The target is an acetyltransferase (GNAT) family protein from Auraticoccus monumenti.

Target sequence: MLASRDGQVVGWAAVAPRSELPIARSRTIPVLDDLPVWSVWCIRVRPGHRGQGVSHALLEGATAYAYEQGAPAVEGYPVDNQGQRVDLTMAFVGTRALFEAHGFVVAAPTSSVSNGFPRVLVRHHPDGGGAG

Starting nanobody, numbered sequentially: EVQLVESGGGTVQPGGSLRLSCEVSGTTFSPIGMGWDRQAPGKQRELVATIIEGTIILYADSVKGRFAISRDKDKNTVYLEMNNLKPEDTAVYYCDVLLLNYEDLDFGESWGQGTQVTVSS

Every structure and effect described here is computed, not measured.

## Step 1: position 107

Is F107I a gain, a loss or a wash? The prediction is a wash, so the starting design remains the reference. The binder's Phe107, in CDR3, rests against the target's Trp41, Cys42, Phe92 and Val93. Isoleucine keeps all but Val93, suggesting that this greasy patch does not require a ring.

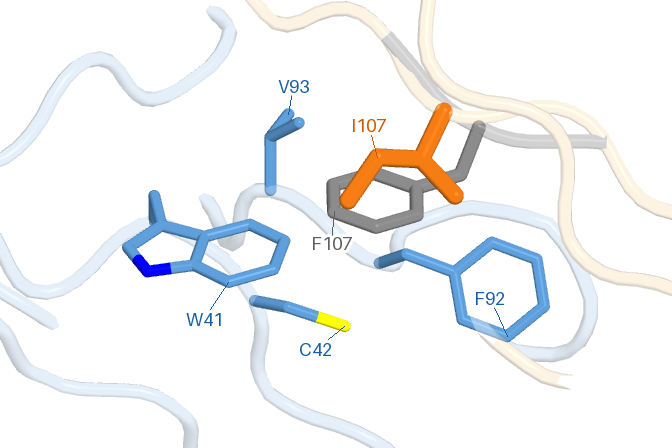
F107I beside the target's Trp41, Cys42, Phe92 and Val93, with the old side chain gray, the new one orange and target residues blue. The close-ups each come from a single predicted structure, whose polar contacts are dashed; the discussion ignores those that don't recur across predictions.

## Step 2: position 106

Could D106N boost binding? No, predicted binding stays level, and the reference stands. Asparagine keeps aspartate's hydrogen bond to the target's Ser114 and adds others to Arg119 and the Val113 backbone. Extra bonds need not pay off, perhaps because they replace bonds to water.

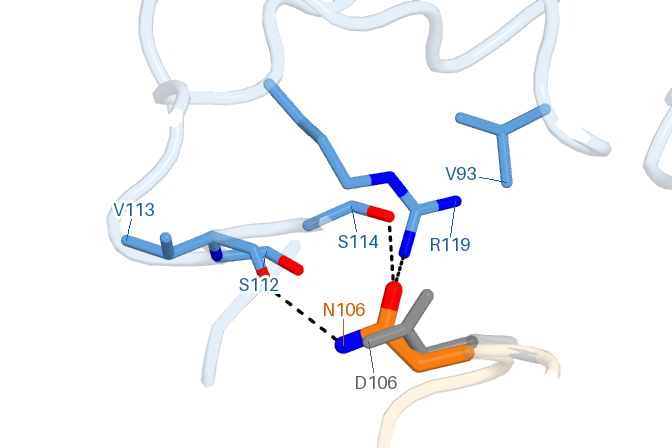
D106N with the target's Val113, Ser114 and Arg119.

## Step 3: position 109

Is the E109V variant a stronger binder? No, it is predicted to be weaker and is dropped. The binder's Glu109 forms a salt bridge with the target's Arg44 and touches Phe92. Valine cannot pair with a charge, a plausible cause, though its modelled placement is too uncertain to interpret.

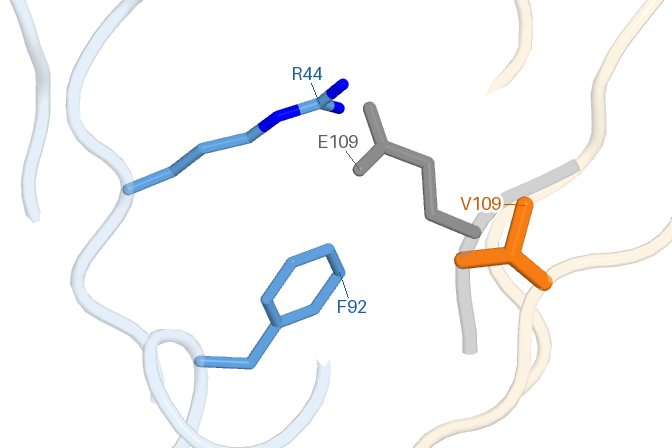
E109V with the target's Arg44 and Phe92.

## Step 4: position 102

Would Y102W make the binder better? Probably, yes: predicted binding improves, and this becomes the reference. The binder's Tyr102 lies against only the target's Pro22, whereas tryptophan also reaches Leu21, Ile23 and Trp41. The larger ring likely buries more nonpolar surface. Next door, the binder's Glu103 picks up the target's Ser26 and Arg27.

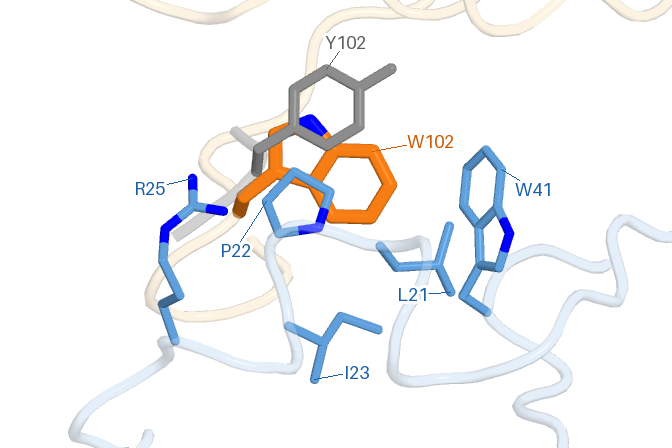
Y102W among the target's Leu21, Pro22, Ile23 and Trp41.

## Step 5: positions 59, 96, 103 and 108

What comes of Y59R, D96Y, E103H and G108D together? Predicted binding falls, and none is kept. Tyr96 gives up a salt bridge to the target's Arg44, while His103 loses glutamate's side-chain hydrogen bonds to the backbone of the target's Arg27 and Thr28. Binder positions 59 and 108 hardly engage either way. The lost polar contacts may matter, but no single change can be blamed.

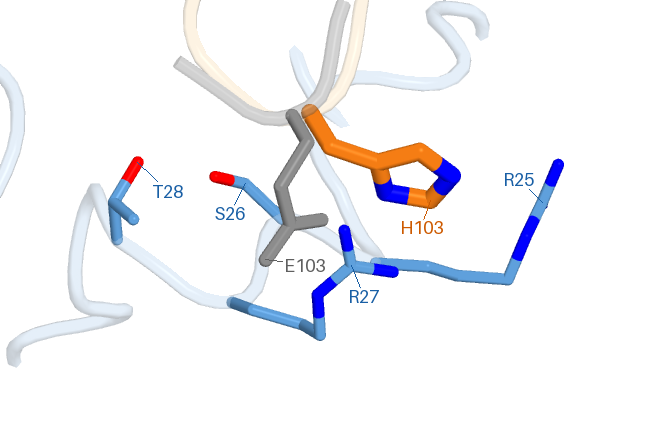
E103H beside the target's Ser26, Arg27 and Thr28.

## Step 6: positions 100, 104, 105 and 109

Do L100R, D104S, L105N and E109D add up to a gain, a loss or a wash? A large predicted loss, so the reference holds. Polar side chains replace Leu100, which lies on the target's Trp41, and Leu105, which meets its Ile23, Ile29 and Tyr77. The acids bonding to the target's Thr28 and Arg44 are also replaced or shortened. No reliable arrangement emerges, so lost hydrophobic packing is only a suspect.

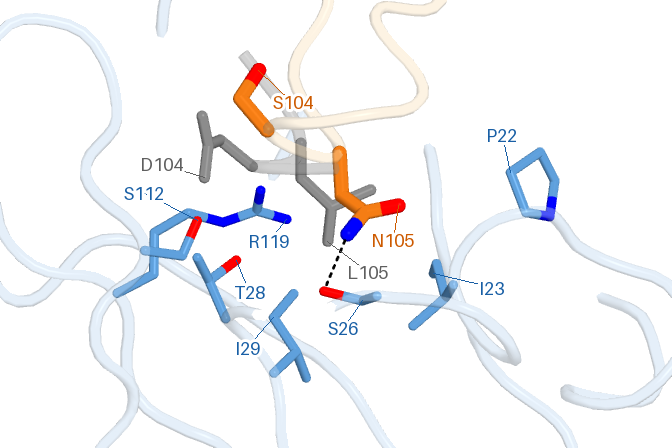
L105N and D104S near the target's Ile23, Thr28, Ile29, Ser112 and Arg119.

## Step 7: positions 33 and 58

Could G33E with L58V raise affinity? Yes, the prediction improves, and both join the reference. In CDR1, Gly33 makes no lasting contact, but glutamate hydrogen-bonds to the target's Trp12 and forms salt bridges with Arg44 and Arg46. In CDR2, Val58 trades the target's Leu2 and Trp12 for Val9. An acid suits those arginines, although neither change is tested alone.

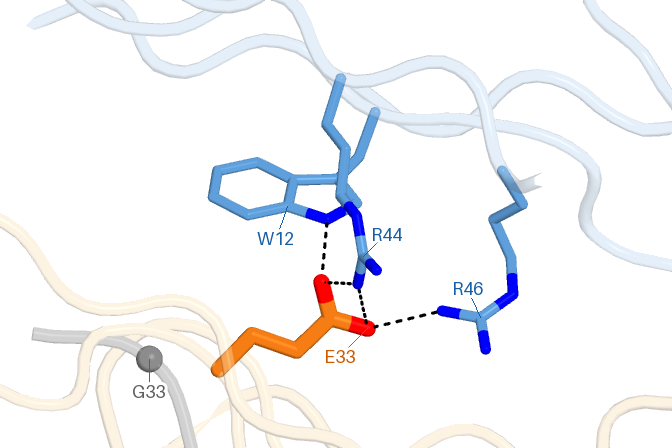
G33E with the target's Trp12, Arg44 and Arg46.

## Step 8: positions 96, 103, 106 and 107

Is the variant with D96Y, E103D, D106N and F107I a stronger binder? Yes, it is predicted to be stronger and becomes the reference. Tyr96 exchanges two salt bridges for a hydrogen bond to the target's Arg46, perhaps affordable with the binder's Glu33 now pairing with Arg44. Asp103 preserves glutamate's bonds to the target's 26–28 loop. Asn106 bonds to the target's Val113 and Arg119, and Ile107 keeps its Cys42 and Phe92. Those last two changes were neutral alone earlier, and the contacts do not single out a cause.

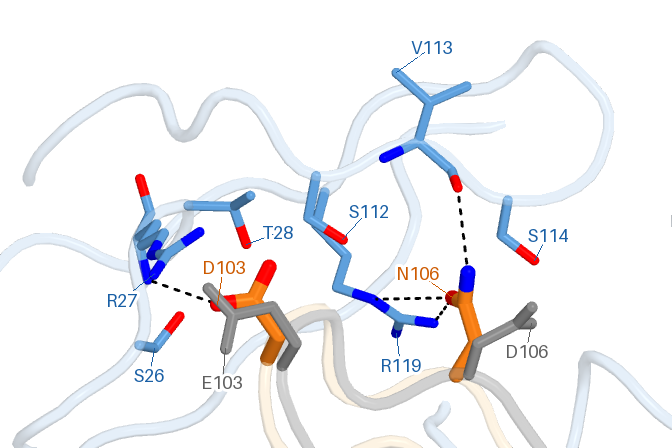
E103D and D106N with the target's Ser26, Arg27, Thr28, Val113 and Arg119.

## Step 9: positions 100 and 104

Would L100V and D104T improve the binder? Probably, yes: the pair is predicted to bind better and is carried forward. Val100 loses leucine's contact with the target's Trp41. Thr104 retains the backbone hydrogen bonds to the target's Ser112 and Arg119, which need no particular side chain. The binder's Tyr96 now leans on the target's Arg44, but the contacts do not clearly explain the gain.

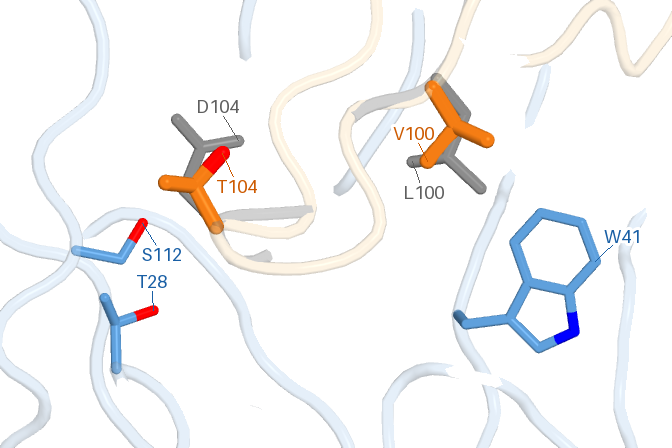
D104T and L100V with the target's Thr28, Trp41 and Ser112.

## Step 10: positions 98 and 105

What is the outcome of L98F with L105N? A large reduction in predicted binding, and both are discarded. Phe98 extends leucine's contact with the target's Arg44 to Trp12, Cys42 and Phe92. Asn105 bonds to the target's Ser26 but abandons packing against Ile23, Ile29, Tyr77 and Arg119. Vacating that largely nonpolar pocket may be costly, or the new ring may crowd its neighbors.

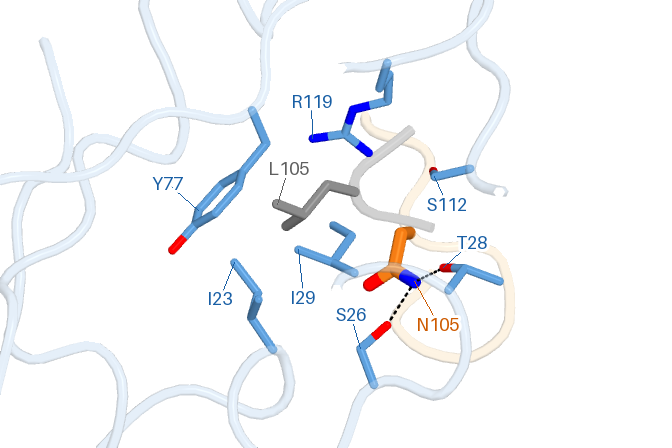
L105N with the target's Ile23, Ser26, Ile29, Tyr77 and Arg119.

## Step 11: positions 53, 103, 106 and 107

Are E53M, D103E, N106D and I107F a gain, a loss or a wash? A predicted loss, leaving the reference unchanged. Met53 rests on the target's Trp41 as glutamate does, and Phe107 regains that residue. Asp106 forms a salt bridge with the target's Arg119 but loses Val113 and Ser114, while Glu103 only grazes the target's 26–28 loop. The looser hold on these loops may outweigh the additions.

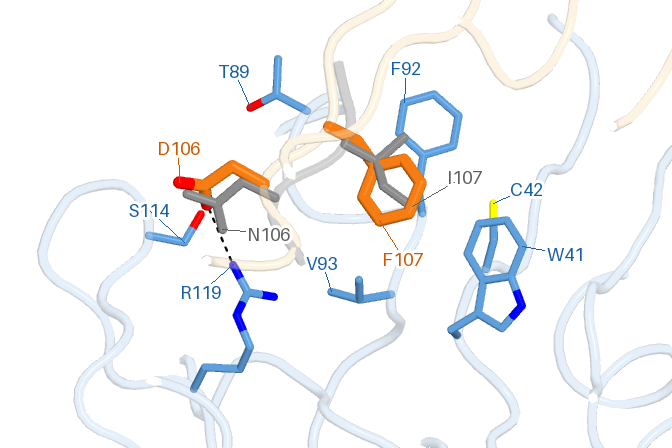
I107F and N106D with the target's Trp41, Cys42, Phe92, Val93, Ser114 and Arg119.

## Step 12: positions 32 and 109

Could I32P and E109D strengthen binding? No, predicted binding drops sharply, and neither is kept. Pro32 retains isoleucine's contact with the target's Trp41 but loses Trp12, and proline may also distort CDR1. The shorter Asp109 still pairs with the target's Arg44 but no longer reaches Arg50. Either could be responsible.

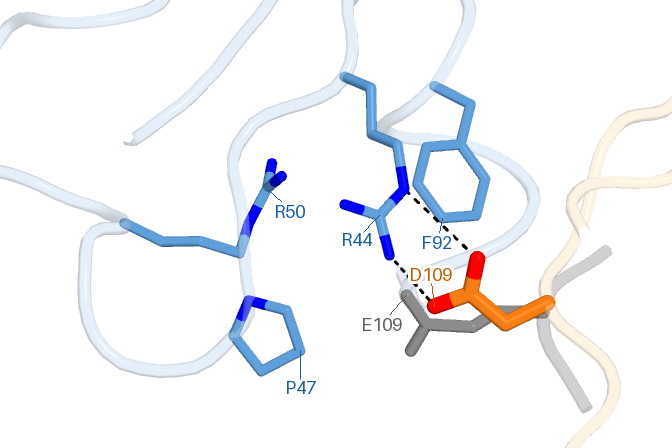
E109D with the target's Arg44, Arg50 and Phe92.

## Step 13: positions 32, 96, 103 and 106

Does the variant with I32L, Y96F, D103A and N106L bind more strongly? No, it is predicted to be far weaker and is set aside. Leu32 adds a contact with the target's Cys42, but the other changes strip away polar groups. Phe96 loses the hydrogen bond to the target's Arg46, Ala103 releases its 26–28 loop, and Leu106 cannot bond to its Val113 or Arg119. Together, these losses plausibly explain the drop.

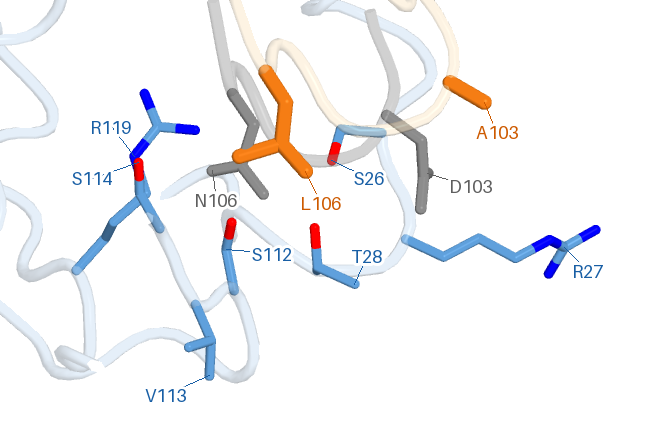
N106L and D103A with the target's Ser26, Arg27, Thr28, Val113, Ser114 and Arg119.

## Step 14: positions 32 and 105

Would I32L with L105D make a better binder? Probably not: the prediction is much worse, and the reference stays. Leu32 again adds the target's Cys42. Asp105 bonds to the target's Ser26 and Thr28 but loses Ile23 and Tyr77, and the binder's Asp103 loses much of its hold nearby. A charge likely suits this pocket poorly, though Leu32 may share the blame.

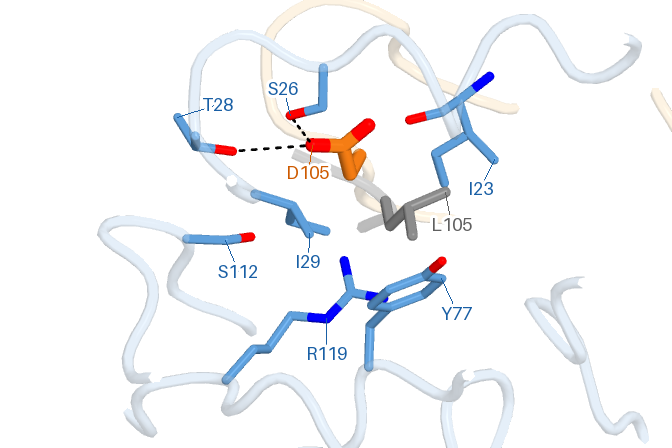
L105D with the target's Ile23, Ser26, Thr28, Ile29 and Tyr77.

## Step 15: positions 52 and 102

What follows from I52G and W102M? A large predicted reduction, so neither is adopted. Glycine removes the CDR2 side chain that covers the target's Trp12, and flexible methionine replaces the ring lying on its Pro22, Ile23 and Trp41. The modelled complex is too uncertain to show new contacts, but lost packing at either site could contribute.

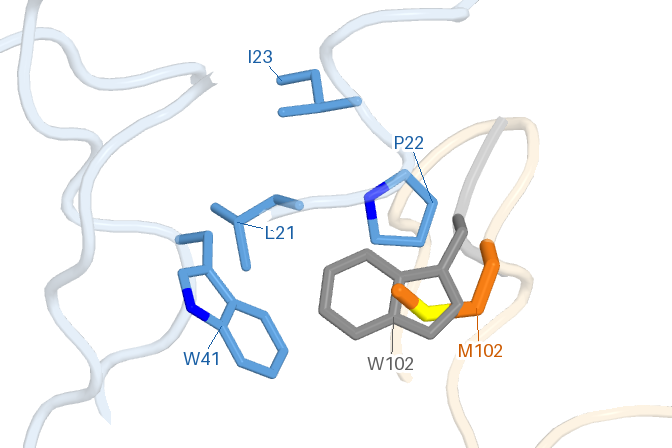
W102M with the target's Leu21, Pro22, Ile23 and Trp41.

## What the target wants

The best design is the reference from step 9, carrying G33E, L58V, D96Y, L100V, Y102W, E103D, D104T, D106N and F107I. It is predicted to bind far better than the start, with a confidently modelled interface.

Final sequence: EVQLVESGGGTVQPGGSLRLSCEVSGTTFSPIEMGWDRQAPGKQRELVATIIEGTIIVYADSVKGRFAISRDKDKNTVYLEMNNLKPEDTAVYYCYVLLVNWDTLNIGESWGQGTQVTVSS

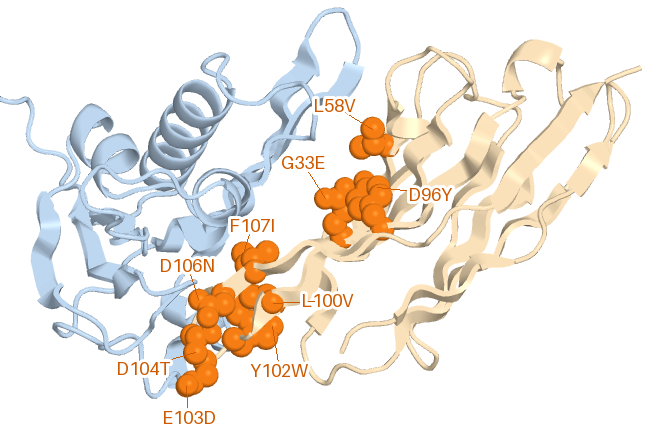
The final complex, with the target pale blue, the binder pale orange and side chains that differ from the start as orange spheres.

The predictions favor hydrophobic binder side chains on the target's nonpolar patches: Trp102 on Pro22, Ile23 and Trp41; Leu105 among Ile23, Ile29 and Tyr77; isoleucine or phenylalanine at 107 on Cys42 and Phe92; and Ile32 and Ile52 on Trp12.

They also favor acids at binder positions 33, 37 and 109, facing the target's Arg44, Arg46 and Arg50. Hydrogen-bonding groups appear useful at binder positions 96, 103 and 106, serving the target's Arg46, its 26–28 loop, and its Val113 and Arg119, respectively.

They disfavor replacing Glu109, putting a polar residue at 105, stripping those hydrogen-bonding groups, or shrinking the side chains at 52 and 102. Most of these lessons come from combined changes, and only the benefit of Y102W and the cost of E109V are shown in isolation.